# Designing a minibinder against a DUF3558 domain-containing protein

A glycine on an exposed strand marks this site on the DUF3558 domain-containing protein from Actinomycetes. With no side chain, it leaves its backbone open to a partner, here a minibinder of 91 residues.

Target sequence: MIRLVPVLLLALTACATTSPTAPKFEDTDPCSLLASGDAGQLSGSPARTGRSCHFPFDSLTVRLTMLSAKYADESQKLLSGGGYGGVVDGGQEGERDDRPLTSKCVDSSGEVTCDAVVEVRDGQLIGLKVLQRSHDLNVVGQVTQGLAARALERLPK

Starting binder: MIIVEIYSEKAKTPYSFPYLNIDVEDDSGRKFRFSYSVPNADELESDGLLERIRAESEEELEEALKKLKKYKRAVDYFLFHKKLFLKSLKQ

Backbone model:
């Protein structure tokens, strides 16, 4: 009678689930951080380019970029001409997890572009560029903050 | 010589949250808005933060920020961004 206990133990070792238990920031697919419903419905598939992802929503487009940079440095760049600072809650189910966000929105001929950075951790940022045909910068700015919250909620802790 | 206003703002889209806003205007007329998302608007009402508060001095700002004791992280982040905003004039 052959014992398969060593084989089962090797299979449990193949549960090398202990090695990569959760994706780190640099291993996270940026296209996994937003989904249909986050700002309306997606009209097509997200498209990855390196550490960036393009999300084609019905009424707006989003480029999400995972950055290795200091929040203070990127925030200061966006605030140089005046801007927007704030906090977004990336927590889940009643656990608040406040993260700083800086953004700047510009209207050019009825198209609003909002650039934002949000801090995940020291040296780890999510950058957002949101484009929407609108004449209300505050509306697009609020959508941008909501998208930052959605991305933070999906990022592995 | 800065002017600070604290007020709430409703969510303008189904994809956003209600906010507690803190607006800063410096001596040069540059404007900075700090926002703190508040998913539970009952917290703003129970804390008396539905009314606009204006501060035109550091003493008035310190007093206004005392109303935000429940929101310590918001105050800390506001002061951090205010420092960056004021510093950005020199860069």
């Amino acid at each position: 009678m052959i014992r398969l206990v060593p084989v089962l133990l090797l299979a449990l070792t193949a549960c090398a689930t202990t090695s990569p238990t959760a994706p780190k920031f640099e291993d996270t697919d940026p296209c996994s951080l937003l989904a249909s419903g986050d700002a309306g419905q997606l009209s097509g598939s997200p498209a990855r380019t390196g550490r960036s992802c393009h999300f084609p929503f019905d009424s707006l487009t989003v480029r999400l970029t995972m950055l290795s940079a200091k929040y203070a440095d990127e925030s200061q760049k966006l605030l140089s001409g005046g801007g927007y600072g704030g906090v977004v809650d990336g927590g889940q189910e009643g656990e608040r997890d406040d993260r700083p966000l800086t953004s700047k929105c510009v209207d050019s001929s009825g198209e609003v572009t909002c650039d934002a950075v949000v801090e995940v951790r020291d040296g780890q940022l999510i950058g957002l560029k949101v484009l929407q045909r609108s004449h209300d910068l505050n509306v697009v700015g609020q959508v941008t903050q909501g998208l930052a919250a959605r991305a933070l909620e999906r990022l592995p802790k | 010589m800065i002017i600070v206003e604290i007020y709430s703002e409703k969510a303008k889209t189904p994809y956003s949250f209600p906010y507690l806003n803190i607006d800063v205007e410096d001596d040069s007329g540059r404007k900075f808005r700090f926002s703190y998302s508040v998913p539970n608007a009952d917290e703003l009402e129970s804390d008396g933060l539905l009314e606009r508060i204006r501060a035109e001095s550091e003493e008035e700002l310190e007093e206004a920020l005392k109303k935000l004791k429940k929101y310590k992280r918001a105050v800390d982040y506001f002061l951090f961004h205010k420092k960056l905003f004021l510093k950005s004039l020199k860069q």

That glycine is target G85, and the binder's third strand pairs with it. On one side, a binder loop and the second strand meet the target helix bearing Q142 and Q145. On the other, the binder's third helix covers target Y71, V87 and P100.

All structures and outcomes here come from computed predictions, with nothing measured. Each trial mutates the current lead, initially the starting binder, and mutated positions always belong to the binder.

## Trial 1

The mutations are S to L at position 16 and F to T at position 34. Loop residue S16 hydrogen-bonds to target Q142, while F34, on the third strand, lies across target G85, G86 and V87. The variant scores below the start and has no reliable pose. Threonine may cover the glycines poorly, but either mutation could be responsible.

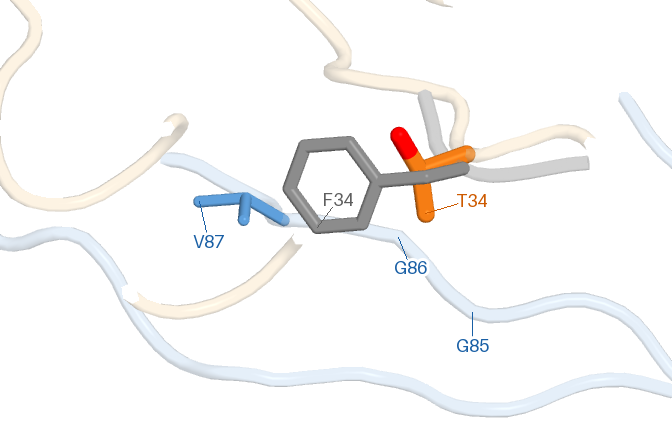
F to T at position 34, with the old side chain gray, the new one orange, and target G85, G86 and V87 blue. In every panel, a dashed line is a polar contact in that particular model; the discussion ignores those that don't recur across predictions.

## Trial 2

K to T at position 10 comes with L to Y at position 84. The K10 backbone bonds to target Q142, and L84, on the third helix, grazes target A72, S75 and L79. The result is a predicted loss. Tyrosine might crowd that target helix, though no dependable pose exists to check this.

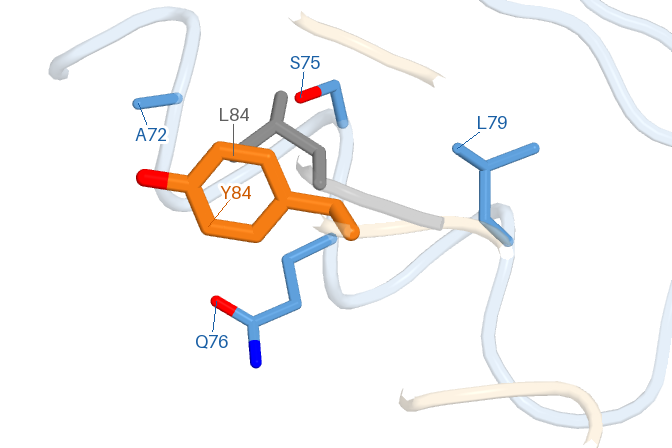
L to Y at position 84, beside target A72, S75, Q76 and L79.

## Trial 3

This trial combines K to N at position 10, T to E at position 13 and H to Y at position 81. K10 bonds to target Q142, T13 skims the same helix, and H81 hydrogen-bonds to target Y71 and touches P100. The combination is computed to be unfavorable. The binder cannot be placed with confidence, so the cause remains open.

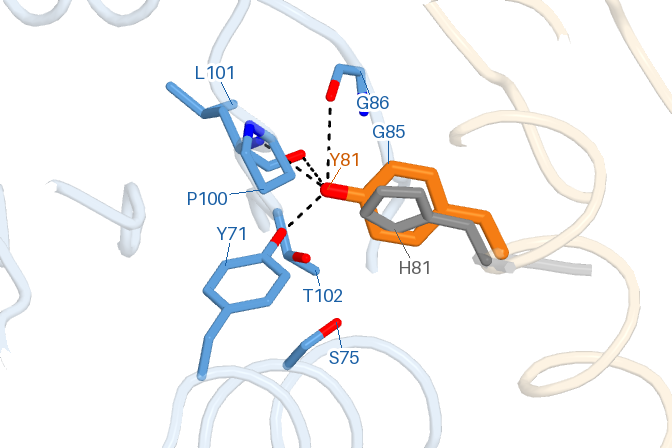
H to Y at position 81, near target Y71, G85 and P100.

## Trial 4

R to I at position 33 accompanies Y to I at position 77. The R33 backbone pairs with target G83 and G85, while Y77, on the third helix, rests against target V87, D98 and P100. The modelled interaction gets stronger, and this becomes the current lead.

I33 keeps the bond to target G85 and leans on Y84. I77 retains the tyrosine's partners and adds target R99, while binder R73 bonds to the target D98 backbone. Isoleucine's preference for strands may help at 33, or its compact shape at 77.

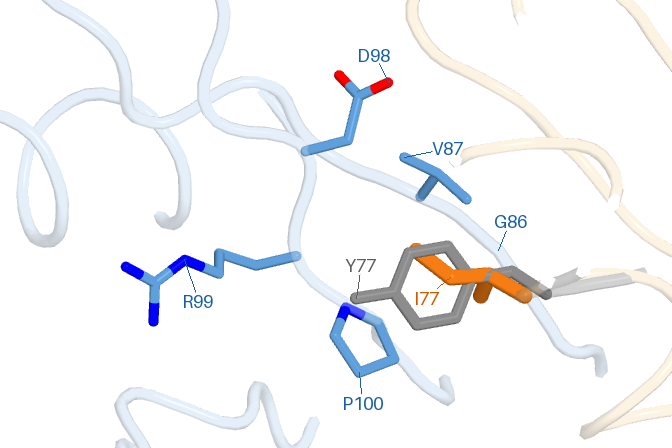
Y to I at position 77, against target V87, D98, R99 and P100.

## Trial 5

Next come A to L at position 11 and F to Y at position 32. A11 brushes target Q142, and F32 contacts target L79 and G85. The pair scores below the current lead. L11 settles against target Q142 and Y32 adds Y84, but binder K12 and Y19 each lose a contact with Q142. The larger leucine may disturb the loop.

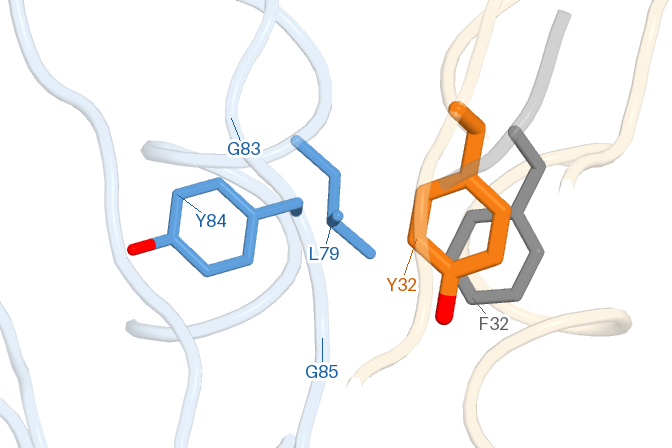
F to Y at position 32, with target L79, G83, Y84 and G85.

## Trial 6

F to L at position 34 is paired with I to F at position 77. F34 spans target G85 to V87, and I77 meets target V87 and D98 to P100. The modelled interaction gets weaker. L34 reaches only G85, and F77 only V87 and P100. Reduced coverage probably outweighs a new salt bridge between binder R73 and target D98.

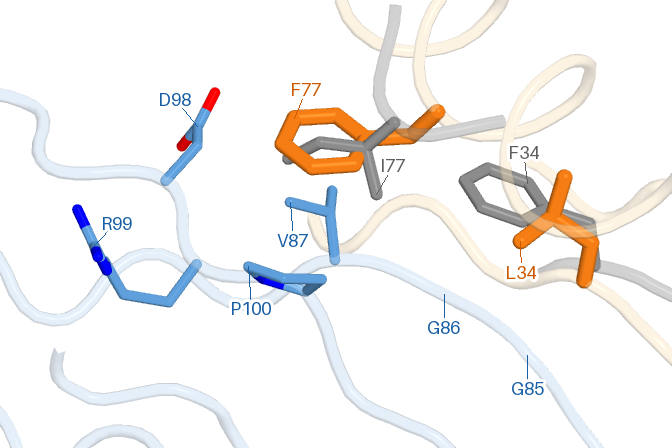
I to F at position 77 and F to L at position 34, over target G85 to V87 and D98 to P100.

## Trial 7

The mutations are Y to R at position 19, S to D at position 28 and S to V at position 88. Y19, on the second strand, bonds to the backbone of target G141 and Q142 and touches Q145. S28 has no lasting contact, and S88 skims target Q76, L79 and S80. A large predicted gain makes this the current lead.

R19 hydrogen-bonds to target Y84 and Q145, its long side chain linking the target's strand and helix. Binder V88 nestles against target Q76 and S80, and binder E43 gains a salt bridge with target R96. D28 still makes no steady contact, so arginine and valine are the likelier contributors, though neither is tested alone.

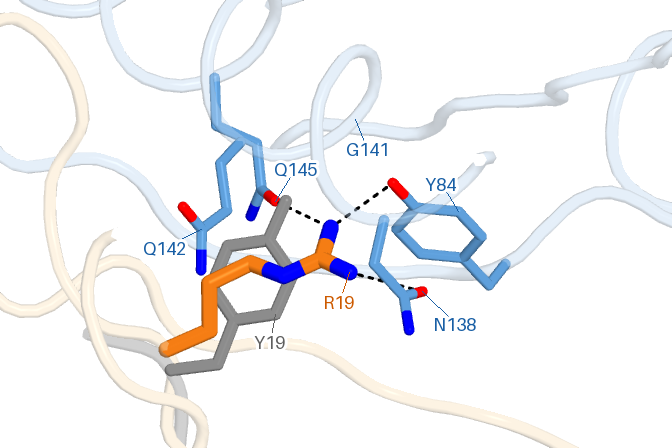
Y to R at position 19, among target Y84, N138, G141, Q142 and Q145.

## Trial 8

D to E at position 42 joins K to E at position 87. D42, on the first helix, has no steady partner, and K87 grazes target Q76. Together they give a predicted loss. Neither glutamate gains a partner, and binder Y15 loses its bond to target R150. The local contacts do not explain the result.

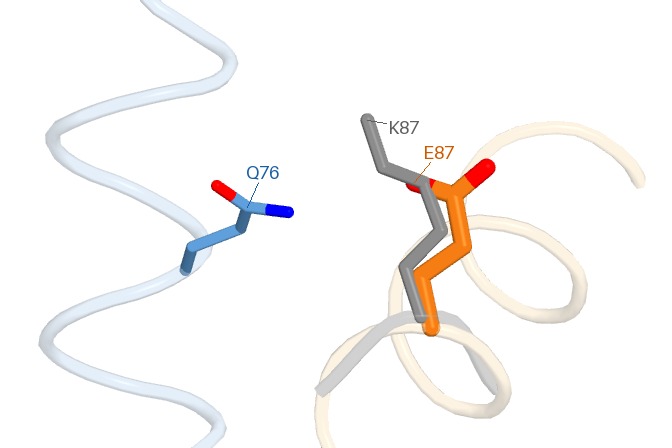
K to E at position 87, near target Q76.

## Trial 9

This trial makes S to T at position 16, S to N at position 35 and Y to W at position 36. S16 touches target Q142. S35 pairs with the target strand, contacts Y84 and bonds to Q145, while Y36 lies on target V87 and D98 and bonds to R96. The variant scores below the current lead.

T16 keeps its contact, but N35 retains only the backbone pairing and W36 only target V87. The lost hydroxyl bonds are a plausible cause.

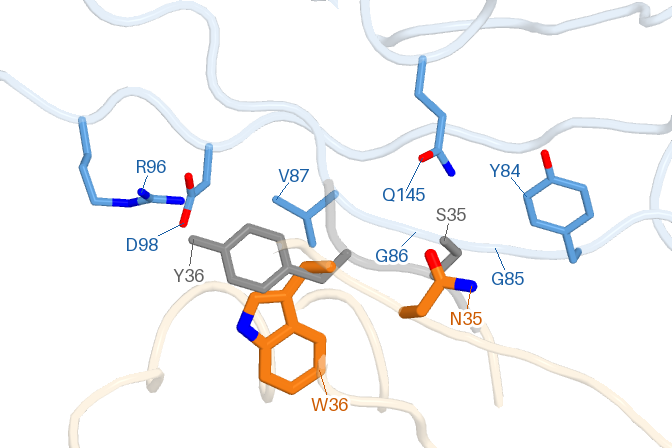
S to N at position 35 and Y to W at position 36, with target Y84, V87, R96, D98 and Q145.

## Trial 10

The mutations are Y to F at position 15, F to Y at position 32 and F to V at position 80. Y15 touches target D38, A39, G40 and V143 and bonds to R150. F32 brushes target G85, and F80 meets target Y71. The modelled interaction gets much weaker.

F15 keeps only target A39 and G40, Y32 grazes L79, and V80 has no steady contact. Thinner packing on both flanks probably contributes.

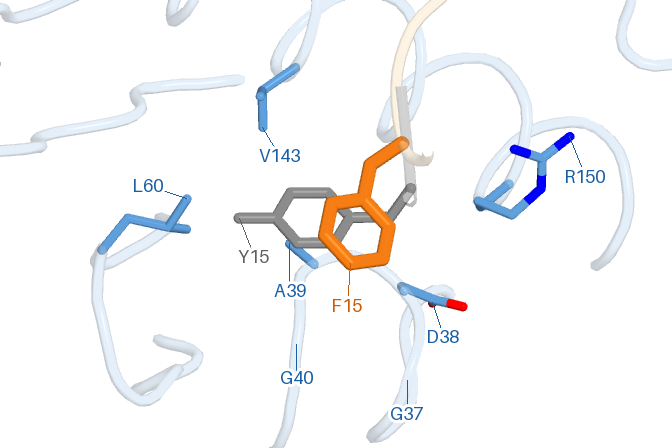
Y to F at position 15, beside target D38, A39, G40, V143 and R150.

## Trial 11

R to Y at position 19 comes with F to N at position 34. R19 bonds to target Y84 and Q145, and F34 covers target G85 to V87. The predicted loss is large. Y19 resumes its earlier contacts, N34 hardly reaches G85, and binder I33 loses its backbone bond there. Besides giving up arginine's bonds, the variant may loosen the strand pairing by removing a ring that shelters it.

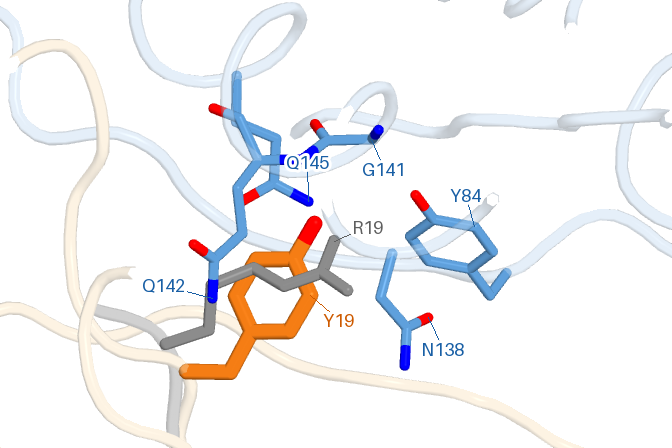
R to Y at position 19, with target Y84, G141, Q142 and Q145.

## Trial 12

I to E at position 77 and H to Y at position 81 both alter the third helix. I77 contacts target V87, D98 and P100, while H81 bonds to target Y71 and touches G85 and P100. The pair is computed to be strongly unfavorable.

E77 loses contact with target D98, perhaps through charge repulsion. Y81 still bonds to target Y71 but now rests on L79, suggesting that the larger ring fits histidine's place poorly.

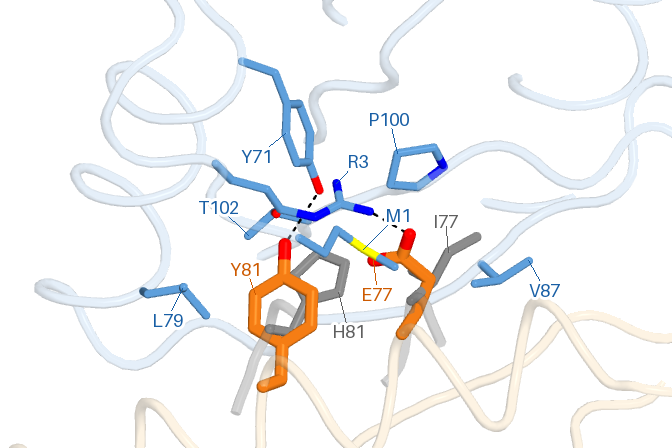
H to Y at position 81 and I to E at position 77, near target Y71, L79, V87 and P100.

## Trial 13

I to H at position 33 joins K to E at position 87. I33 leans on target Y84 and pairs with G85, and K87 skims target Q76. The variant scores above the current lead and replaces it.

H33 keeps the same partners and E87 has no steady one, while binder F32 regains target G85 and binder Y36 bonds to target D98. Histidine may suit the neighboring tyrosine ring. E87 also appears in the predicted loss of trial 8, which points toward H33 without isolating it.

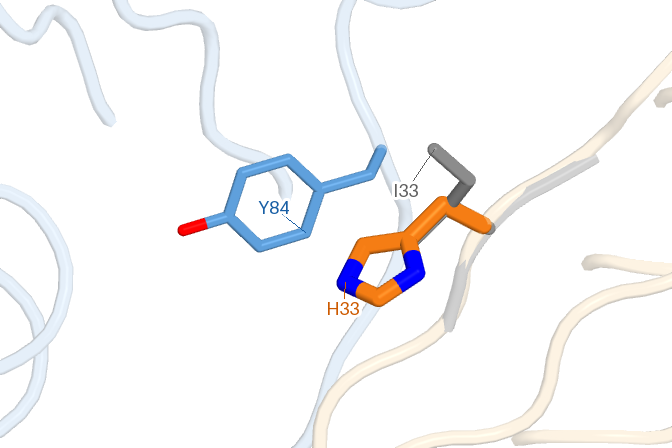
I to H at position 33, against target Y84.

## Trial 14

The mutations are E to T at position 9, S to Y at position 35 and Y to M at position 71. E9 bonds to target Q142, S35 pairs with target G85 and V87, and the binder's own Y71 rests on target R96. The variant scores far below the current lead.

Y35 keeps the pairing and touches more of the target, but T9 and M71 only graze their partners, and binder K12 loses a salt bridge with target D136. The added bulk apparently cannot replace those interactions.

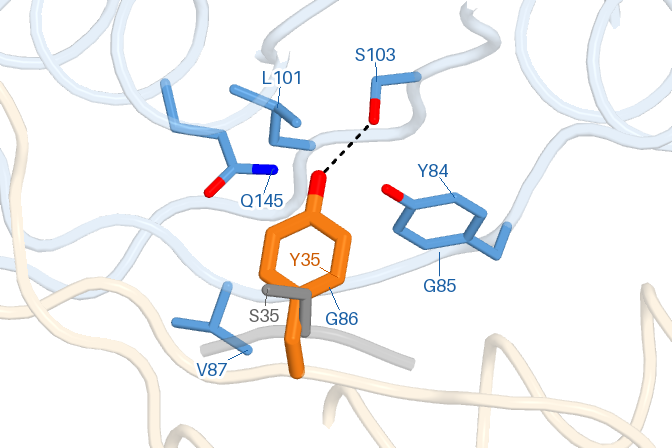
S to Y at position 35, along target Y84 to V87 and Q145.

## Trial 15

H to R at position 33 is combined with F to L at position 34 and I to F at position 77. H33 and F34 cover target Y84 to V87, and I77 meets target V87 and D98 to P100. A large predicted loss follows, with no trustworthy pose. The poorer packing seen in trial 6 may recur, and arginine's share is unknown.

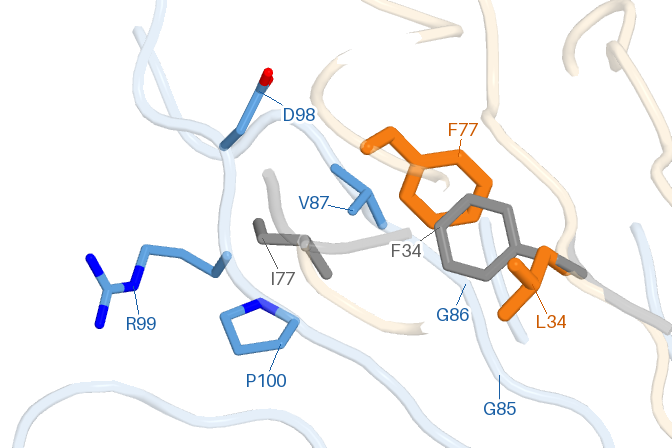
I to F at position 77 and F to L at position 34, with target G85 to V87 and D98 to P100.

## Trial 16

H to K at position 33 accompanies Y to D at position 36. H33 contacts target Y84 and G85, while Y36 lies on target V87 and bonds to R96 and D98. The modelled interaction gets weaker. K33 preserves histidine's contacts, but D36 keeps only V87. Aspartate is probably too short to bridge the charged pair and may repel target D98.

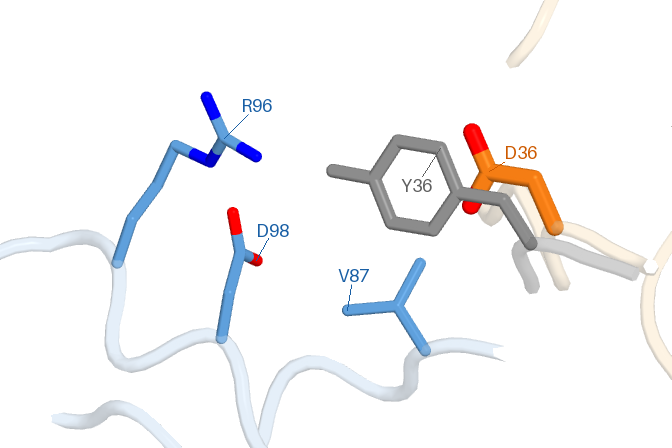
Y to D at position 36, near target V87, R96 and D98.

## What the target wants

The best design comes from trial 13 and scores far above the start, with a confidently predicted interface. It carries R19, D28, H33, I77, E87 and V88.

Final binder: MIIVEIYSEKAKTPYSFPRLNIDVEDDDGRKFHFSYSVPNADELESDGLLERIRAESEEELEEALKKLKKYKRAVDIFLFHKKLFLEVLKQ

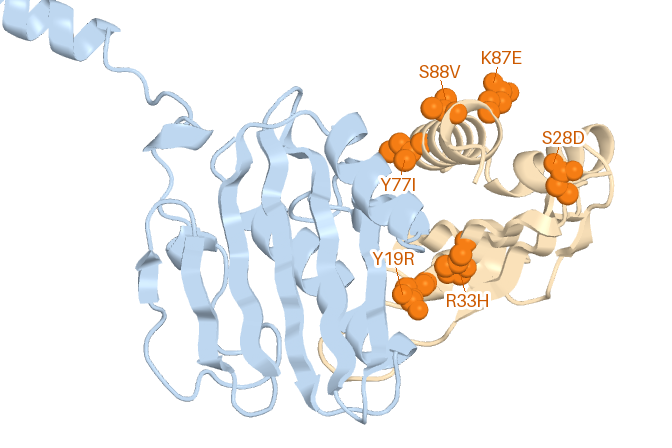
The final complex, with the target pale blue, the binder pale orange and side chains that differ from the start as orange spheres.

The predictions favor a binder strand paired with target G85 and V87. It carries histidine at 33 beside target Y84, a flat phenylalanine at 34 over the glycines, a small serine at 35, and tyrosine at 36 reaching target R96 and D98.

On one flank, they favor arginine at 19 bonding to target Y84 and Q145, tyrosine at 15, and a loop that keeps its bonds to target Q142. On the other, they favor compact, nonpolar isoleucine at 77, with binder F80 and H81 against target Y71.

Predicted losses accompany smaller residues at 34 or 80, larger ones at 35 or 81, aromatic or acidic residues at 77, and replacement of the tyrosines at 15 and 36. Because every trial combines mutations, these preferences for single positions remain inferences.